# Substitutions in a minibinder against a DUF4382 protein

The target is a DUF4382 domain-containing protein from Bacteroidota.

Target sequence: MRISNLFGLFVALLLVTGCDDNTEACDEGNKAVITIFNNSLCTPDVSVDGDEIASDMGILSLETVEVDAGNIDVEFDLAFISLCTAFDTSVTVACGDSVYIEFDGL

Starting binder: NPGVRIYRQGTPEYEAAERSIKNPKKGYANIDQFKEALKGKSDEEALEIFIQVDRENGRSEEEARAHFRRLWPFIKPLL

A model of the two together, with the target as the first chain:
Amino acid sequence: MRISNLFGLFVALLLVTGCDDNTEACDEGNKAVITIFNNSLCTPDVSVDGDEIASDMGILSLETVEVDAGNIDVEFDLAFISLCTAFDTSVTVACGDSVYIEFDGL
Amino acid sequence: NPGVRIYRQGTPEYEAAERSIKNPKKGYANIDQFKEALKGKSDEEALEIFIQVDRENGRSEEEARAHFRRLWPFIKPLL
Repeated sequence: MRISNLFGLFVALLLVTGCDDNTEACDEGNKAVITIFNNSLCTPDVSVDGDEIASDMGILSLETVEVDAGNIDVEFDLAFISLCTAFDTSVTVACGDSVYIEFDGL
Repeated sequence: NPGVRIYRQGTPEYEAAERSIKNPKKGYANIDQFKEALKGKSDEEALEIFIQVDRENGRSEEEARAHFRRLWPFIKPLL
């Protein structure tokens, strides 16, 4: 009982004094959010850091993905061409960031 | 790159997009559904479809008309 109380208090103090909550969450979870908006007549396949997150992404549609913070590669790949241009871009995000990427295909 | 625009949290453009994400979208899941909805439509009917989709995504009717005028000549031949 005394040992359990001391351990519980120690754990509670670590959680309360866990200044990790006051640091940016980048140290351990390190996540950011990217939202992609297809504002075009095109239907690209969209990849984030090489992971296809949308196939034939619809006109005027939105896709949201969670990523590890850092330099993120976003690729818009087109299976066929009309008046659309494929693009590759990079964005640097920190944990807790939220970024909106608008693709217009022009 | 002119084909992509990036907006960060805290900008008006980002806030507009966030509001759109929270609302139900028009039910077009891909380009084929959008094209199918436009097949056989008059220019006026197609404009109404563009206005509906754009307004569901938080755009003004004036913006939707501008987009339609720019895009419809290129979409129509593909239908």

Every structure and every verdict on binding here comes from computation, and none from experiment.

## Round 1: R5Q/D54S/N57G

Arg5, in the binder's strand, pairs backbone to backbone with the target's Glu102. Asp54 and Asn57, in helix 3, only graze the target's Leu60. If all three substitutions were made, binding would probably improve, so this variant becomes the baseline.

Gln5 keeps the pairing, Ser54 lies near the target's Asn39, and the Gly57 backbone hydrogen-bonds to the target's Tyr100. Elsewhere, the binder's Lys25 and Tyr28 gain backbone hydrogen bonds to the target's Leu62 and Ile59, respectively, and its Phe34 meets the target's Leu41. Smaller side chains may let helix 3 settle closer, but no single substitution can take the credit.

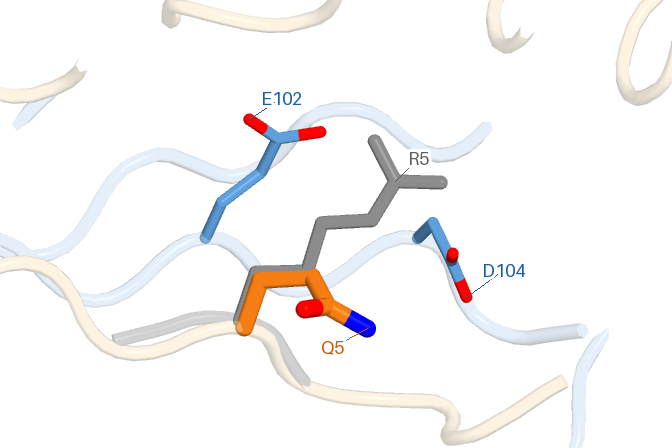
R5Q beside the target's Glu102 and Asp104, with the old side chain in gray, the new one in orange and target residues in blue. Each close-up shows one of several predicted models, with close polar atoms joined by dashes; the discussion ignores those that don't recur across predictions.

## Round 2: Y14F/G27L/F74D

Tyr14, in helix 1, hydrogen-bonds to the target's Ser98 and rests against Ser98, Val99 and Tyr100. The binder's loop residue Gly27 skims the target's Ile59, Leu60 and Ser61, while its Phe74, in helix 4, has no lasting contact. For binding, this set is predicted to be harmful, and it is dropped.

Phe14 keeps the packing but lacks the hydroxyl for the hydrogen bond, and neither Leu27 nor Asp74 holds on to the target. The binder shifts, losing the backbone bonds from Lys25 and Tyr28 and a salt bridge between its Arg8 and the target's Asp97. Any of the three changes could contribute.

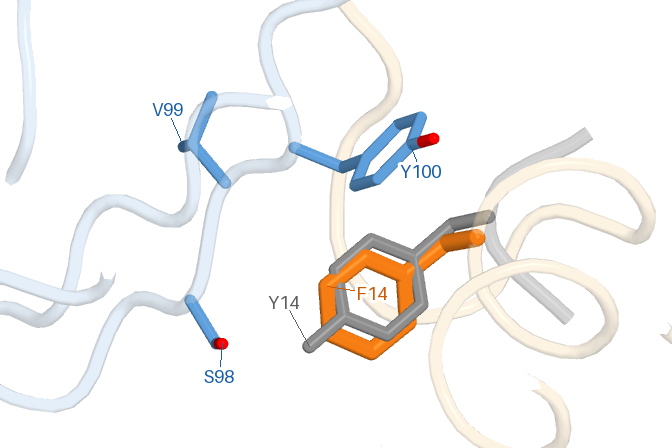
Y14F with the target's Ser98, Val99 and Tyr100.

## Round 3: R8E

Arg8, in the binder's strand, hydrogen-bonds to the backbone of the target's Thr92 and forms the salt bridge with Asp97. With R8E in place, the target is predicted to be engaged far worse than by the baseline, so Arg8 stays.

No reliable bound arrangement emerges. The likely reason is that glutamate cannot donate arginine's hydrogen bond and would bring a negative charge toward the target's Asp97.

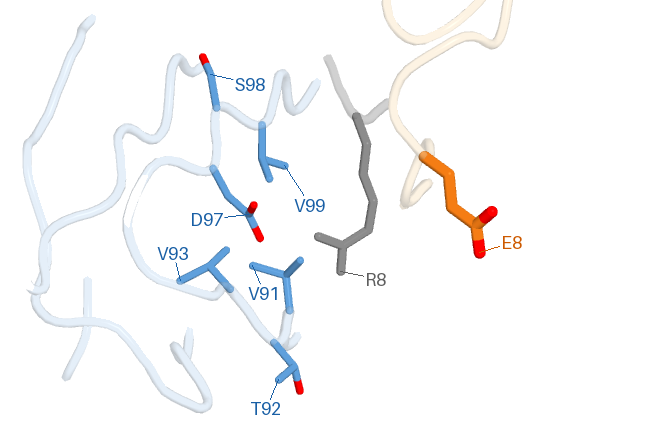
R8E laid onto the earlier design's pose, with the target's Val91, Thr92, Val93, Asp97, Ser98 and Val99.

## Round 4: S54F

Ser54, in helix 3, makes only light contact with the target's Asn39. Set against the baseline, S54F is predicted to underperform, and it is not kept.

The variant's position on the target is uncertain. A large aromatic ring may be hard to accommodate among its present neighbours, though there are no new contacts to confirm this.

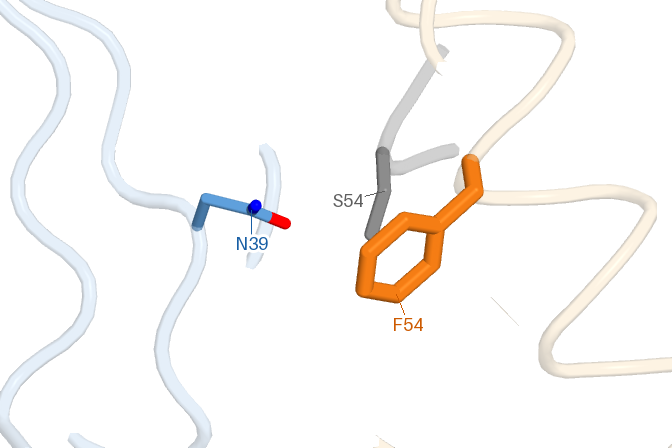
S54F laid onto the earlier design's pose, beside the target's Asn39.

## Round 5: N30D

Asn30, in a binder loop, brushes the target's Thr43 and Ile59. If it became aspartate, binding would probably be about the same, and the baseline stands.

Asp30 brushes the same two residues, and the binder's Pro2 picks up contact with the target's Phe87. A side chain of similar shape seems acceptable at this peripheral spot, even with a charge.

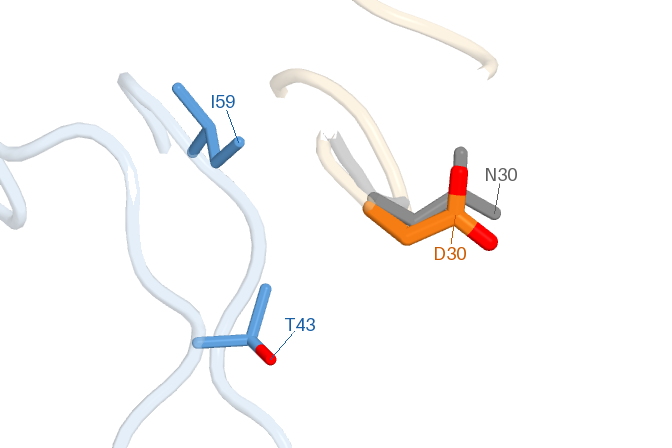
N30D near the target's Thr43 and Ile59.

## Round 6: I6F/G57Q/R59Y

The binder's Ile6 sits against the target's Val91 and Ile101, and its Gly57 bonds to the target's Tyr100. Its loop residue Arg59 lies against the target's Asn39 and Glu102 and forms salt bridges with Glu102 and Asp104. For predicted binding, this set is very harmful, and it is discarded.

The complex cannot be modelled with confidence. Phenylalanine may crowd the strand, glutamine adds bulk where there was no side chain, and tyrosine removes a positive charge facing two acids. Their effects cannot be separated.

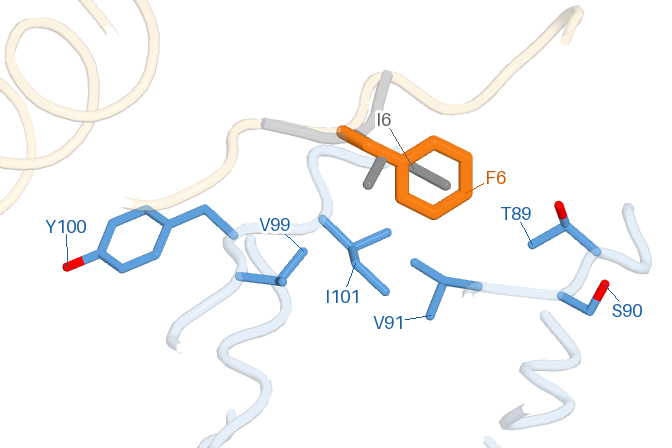
I6F with the target's Thr89, Ser90, Val91, Val99, Tyr100 and Ile101.

## Round 7: Y28V

Tyr28, in a binder loop, pairs its backbone with the target's Ile59 and leans on Leu60. With Y28V in place, the target is expected to be engaged far worse than by the baseline, which is retained.

No dependable binding mode is found. Valine has the same backbone groups, so the loss probably traces to the side chain: it may be too short to cover the target's Leu60 or to brace the binder's loop.

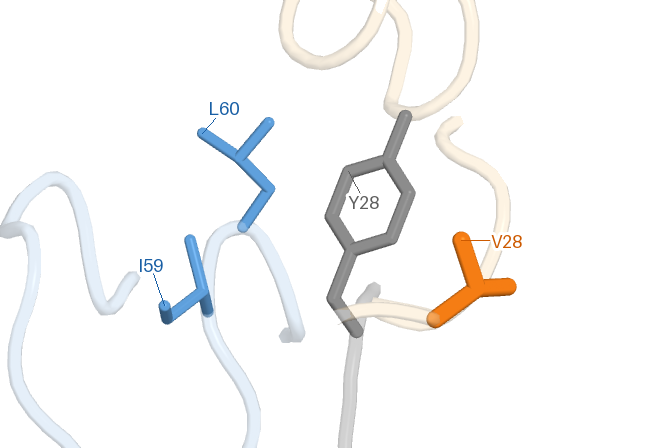
Y28V next to the target's Ile59 and Leu60.

## Round 8: Y7F/L71F

Tyr7, in the binder's strand, pairs with the backbone of the target's Tyr100 and also packs against that residue. Leu71, in helix 4, touches the target's Leu41. In the prediction, this pair falls far short of the baseline and is left behind.

The binder has no clear placement. Removing a hydroxyl and enlarging a leucine look like conservative changes, and the earlier contacts do not explain a loss this large.

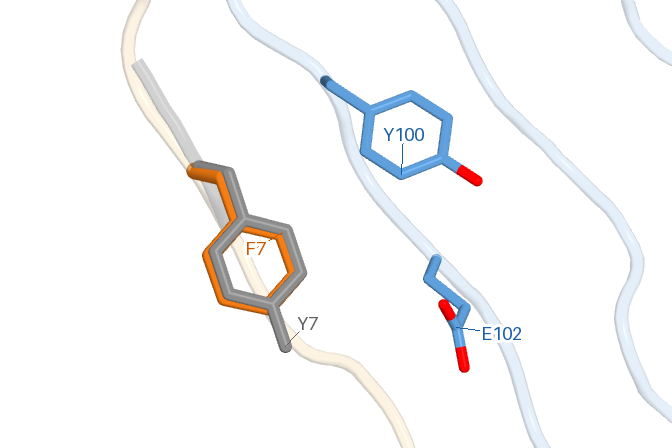
Y7F with the target's Tyr100 and Glu102.

## Round 9: Y28H

The binder's Tyr28 supplies a backbone bond to the target's Ile59 and packing against Leu60. If it became histidine, binding would probably be severely compromised, so tyrosine remains.

Again the complex is unresolved. Histidine is aromatic but smaller and more polar. Together with valine, it suggests that neither a ring nor a nonpolar surface is enough without tyrosine's reach.

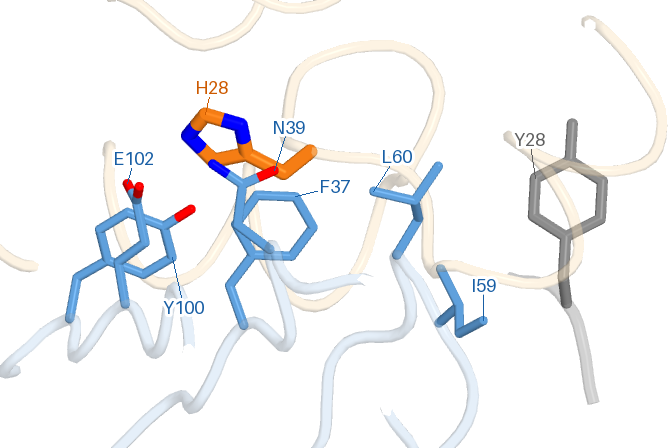
Y28H laid onto the earlier design's pose, with the target's Phe37, Asn39, Ile59, Leu60, Tyr100 and Glu102.

## Round 10: N30E/R70K

The binder's Asn30 lightly touches the target's Thr43 and Ile59, and Arg70, in helix 4, lies against the target's Leu106. For binding, the pair is computed to be detrimental and is not adopted.

Glu30 makes no persistent contact, Lys70 still reaches Leu106, and the binder's Asn1 meets the target's Phe87. Since aspartate was tolerated at position 30, negative charge alone is an unlikely cause. These small contact changes leave the decline unexplained.

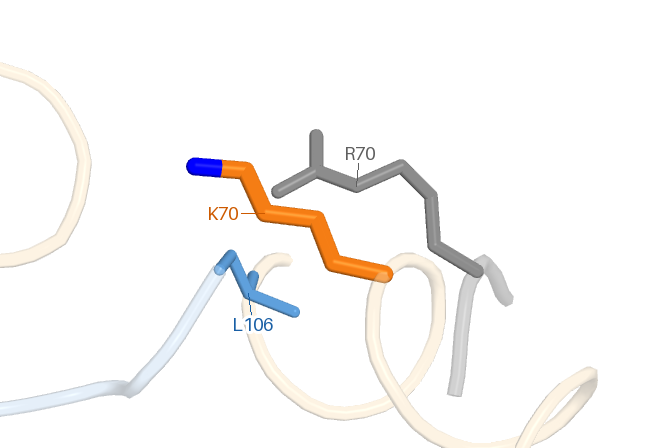
R70K beside the target's Leu106.

## Round 11: Y7F/Y28D/L71T

The binder's Tyr7 pairs with the target's Tyr100, its Tyr28 meets the target's Ile59 and Leu60, and its Leu71 touches the target's Leu41. With these substitutions in place, predicted engagement is far worse than the baseline's, and none is kept.

The model offers no trustworthy arrangement. A short, charged Asp28 fits the earlier losses at that position, but Phe7 and the smaller, polar Thr71 may also contribute.

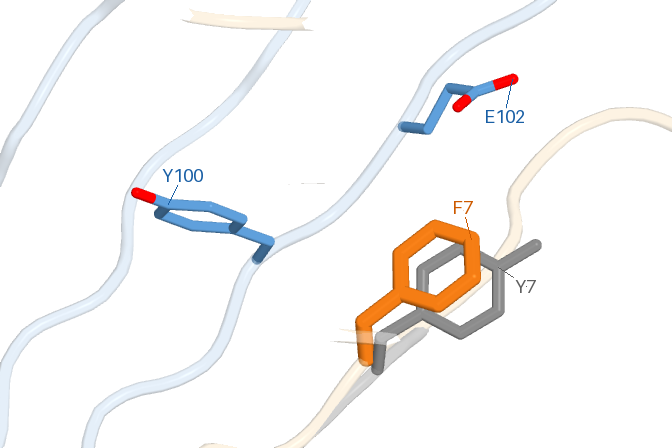
Y7F near the target's Tyr100 and Glu102.

## Round 12: S54F/H67Q

The binder's Ser54 grazes the target's Asn39, while His67, in helix 4, grazes the target's Asn39, Asp104 and Leu106. Compared with the baseline, the pair is predicted to roughly match it, so the baseline is unchanged.

Phe54 now rests on the target's Leu60, and Gln67 retains only a slight touch of Asn39. S54F alone did worse, so H67Q appears to compensate, perhaps by giving the ring room. What position 54 tolerates seems to depend on the rest of the binder.

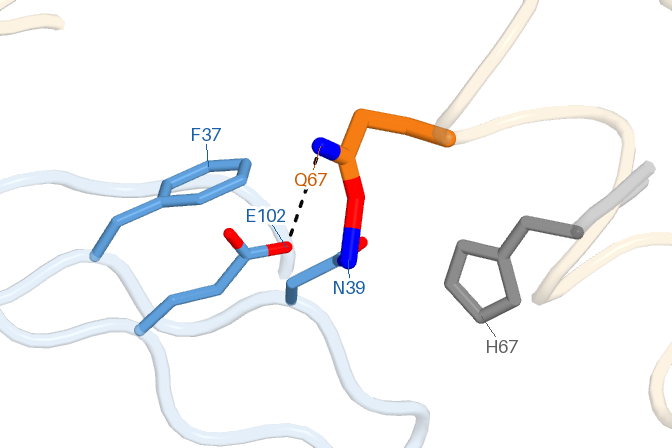
H67Q, with the old binder laid onto the new pose, near the target's Phe37, Asn39 and Glu102.

## Round 13: Q5G/I6F/R70L

The binder's Gln5 pairs with the target's Glu102, its Ile6 contacts the target's Val91 and Ile101, and its Arg70 meets the target's Leu106. If these three were replaced, binding would probably be badly compromised, and the set is dropped.

No convincing complex forms in the model. Glycine tends to destabilize strands and could loosen the pairing. I6F has now appeared in two large losses, though never alone, and R70L cannot be cleared either.

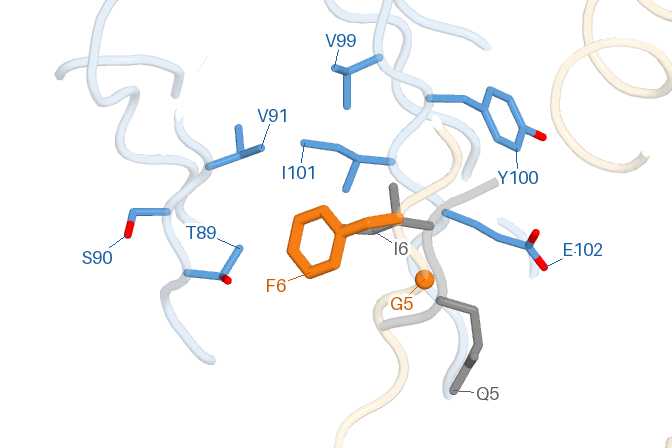
I6F and Q5G with the target's Thr89, Ser90, Val91, Val99, Tyr100, Ile101 and Glu102.

## Round 14: P2A

Pro2, just ahead of the binder's strand, has only a glancing contact with the target's Asp104. For binding, P2A is predicted to be inconsequential, and it is not carried forward.

Ala2 instead skims the target's Phe87. Trading one marginal contact for another suggests that this terminal position bears little load.

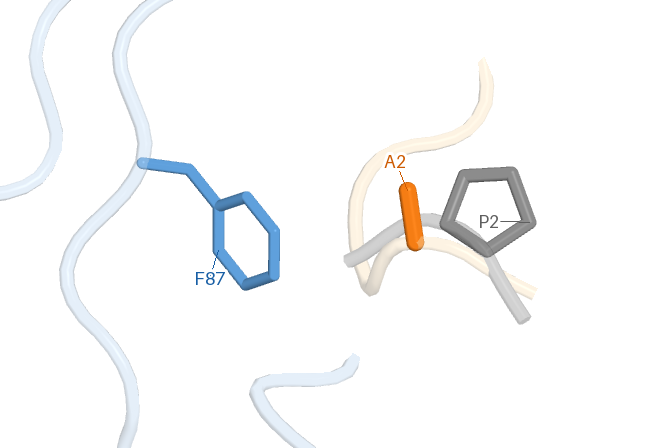
P2A near the target's Phe87.

## Round 15: V53N/E56D

In helix 3 of the binder, Val53 sits against the target's Leu60, and Glu56 has no consistent contact. With V53N/E56D in place, the target is predicted to be engaged better than by the baseline, and both substitutions are carried forward.

Asn53 only lightly touches the target's Phe37 and Leu60, and Asp56 still makes no steady contact. The contacts do not account for the gain, which cannot be assigned to either substitution.

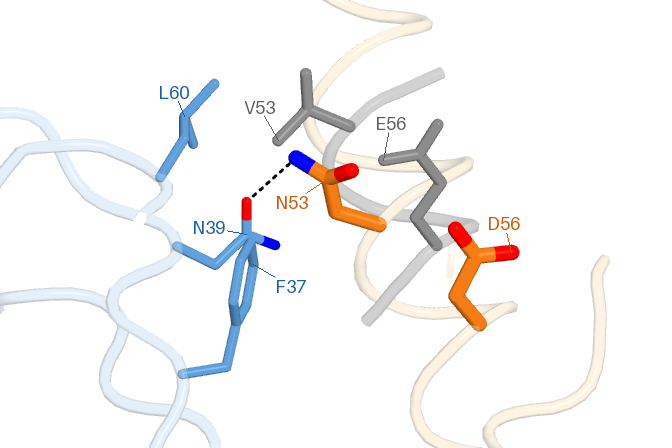
V53N and E56D with the target's Phe37, Asn39 and Leu60.

## Round 16: S20L

Ser20, in helix 1, scarcely reaches the target's Leu62. Set against the baseline, S20L is predicted to outperform it and becomes the new baseline.

Leu20 nestles against the target's Phe37 and Leu62. Because this substitution stands alone, the inference is fairly direct: a larger nonpolar side chain probably covers a hydrophobic patch that serine left exposed.

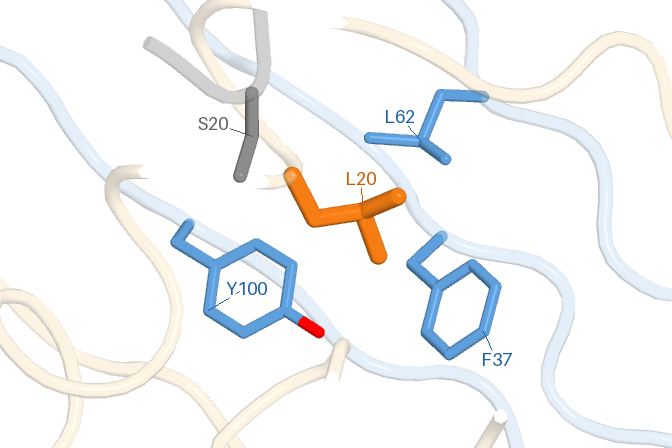
S20L with the target's Phe37, Leu62 and Tyr100.

## Round 17: Y28E

The binder's Tyr28 now packs against both Ile59 and Leu60 of the target and keeps its backbone bond to Ile59. If it became glutamate, binding would probably be greatly weakened, so Tyr28 stays.

The variant cannot be placed reliably. A carboxylate is a poor partner for two aliphatic residues. Like the valine, histidine and aspartate variants, this one points to a need for a large, mostly nonpolar side chain.

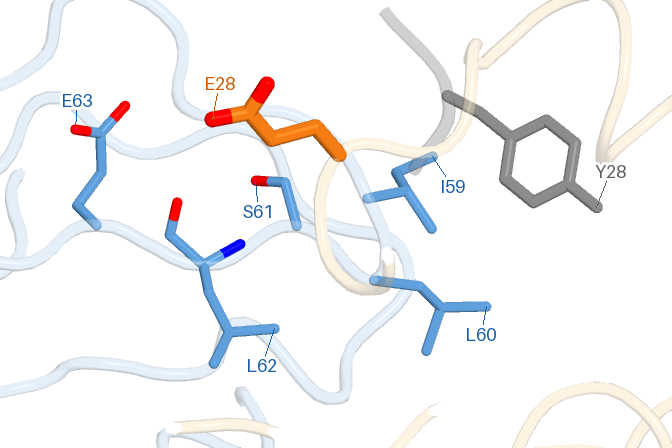
Y28E laid onto the earlier design's pose, with the target's Ile59, Leu60, Ser61, Leu62 and Glu63.

## Round 18: G27L

The binder's Gly27 passes close to the target's Ile59, Leu60 and Ser61. For binding, G27L is predicted to be highly damaging, and it is rejected.

The binding mode becomes uncertain. Glycine may allow a backbone turn or a close approach that leucine cannot. That would also fit round 2, where a variant containing Leu27 lost the backbone bonds on either side of this position.

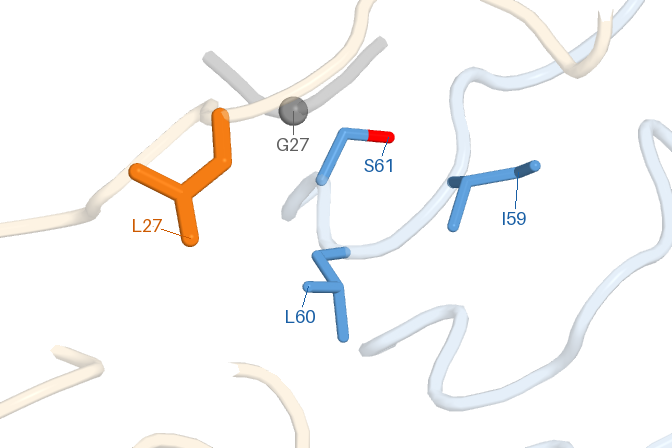
G27L beside the target's Ile59, Leu60 and Ser61.

## Round 19: Q5R

Gln5, in the binder's strand, meets the target's Glu102 through backbone pairing. With Q5R restoring the starting residue, the target is expected to be engaged better than by the baseline, and the substitution is kept.

Arg5 retains the pairing and also lies against Glu102. The binder's Val4 gains contacts with the target's Thr89 and Ile101, while its Ile6 loses contact with the target's Val91. Arginine's length and positive charge plausibly suit this acidic neighbour, although no salt bridge appears. This hints that the gain in round 1 came from the helix 3 substitutions.

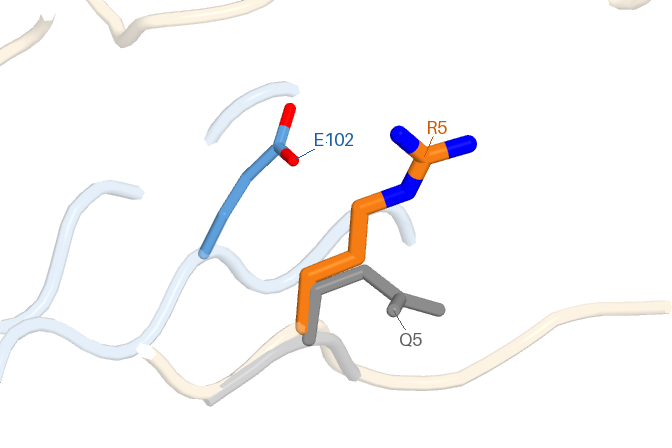
Q5R beside the target's Glu102.

## The final design

The best design is the one from round 19. It differs from the start by S20L/V53N/D54S/E56D/N57G, is predicted to bind far better, and has a confidently modelled interface.

Final binder: NPGVRIYRQGTPEYEAAERLIKNPKKGYANIDQFKEALKGKSDEEALEIFIQNSRDGGRSEEEARAHFRRLWPFIKPLL

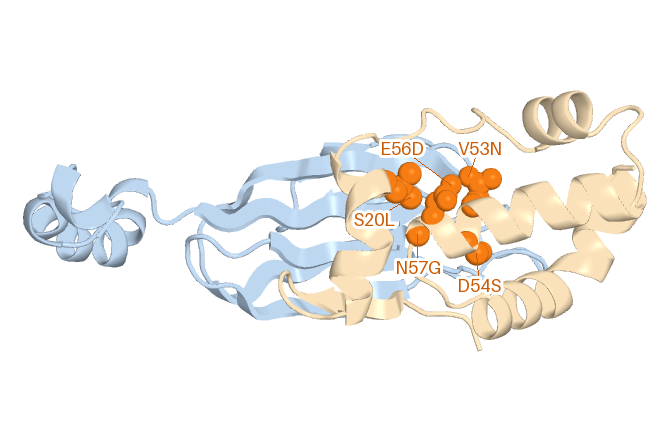
The whole final complex, with the target in pale blue, the binder in pale orange and the side chains that differ from the start as orange spheres.

## What this target wants from a binder

The predictions favor a binder strand that pairs with the target's backbone from Ser98 to Asp104, using binder positions 3, 5, 7 and 9. Along it, the binder's Val4 and Ile6 present branched nonpolar side chains to the target's Ile101 and nearby residues. The binder's Tyr7 and Tyr14 both rest on the target's Tyr100.

Positive charge is favored opposite the target's acids. The binder's Arg8 bridges to Asp97, its Arg5 lies on Glu102, and its Arg59 bridges to Glu102 and Asp104, although position 59 was never changed alone.

At the target's Ile59 and Leu60, the predictions favor the binder's Gly27 followed by the large ring of Tyr28. The target's Phe37 and Leu62 reward a leucine at binder position 20, and its Leu41 is covered by the binder's Ile31, Phe34, Phe50 and Ile75. In helix 3, the favored design has small residues at 54 and 57, which hydrogen-bond to the target's Asn39 and Tyr100, respectively.

The clearest things to avoid, by prediction, are an acid at binder position 8, a bulky residue at 27, and smaller or charged residues at 28. Phenylalanine at 54 is tolerated only alongside H67Q. Changes at 6, 7, 14, 70 and 71 deserve caution, though they lost only in combination with others. Alanine at 2 and aspartate at 30 make little predicted difference.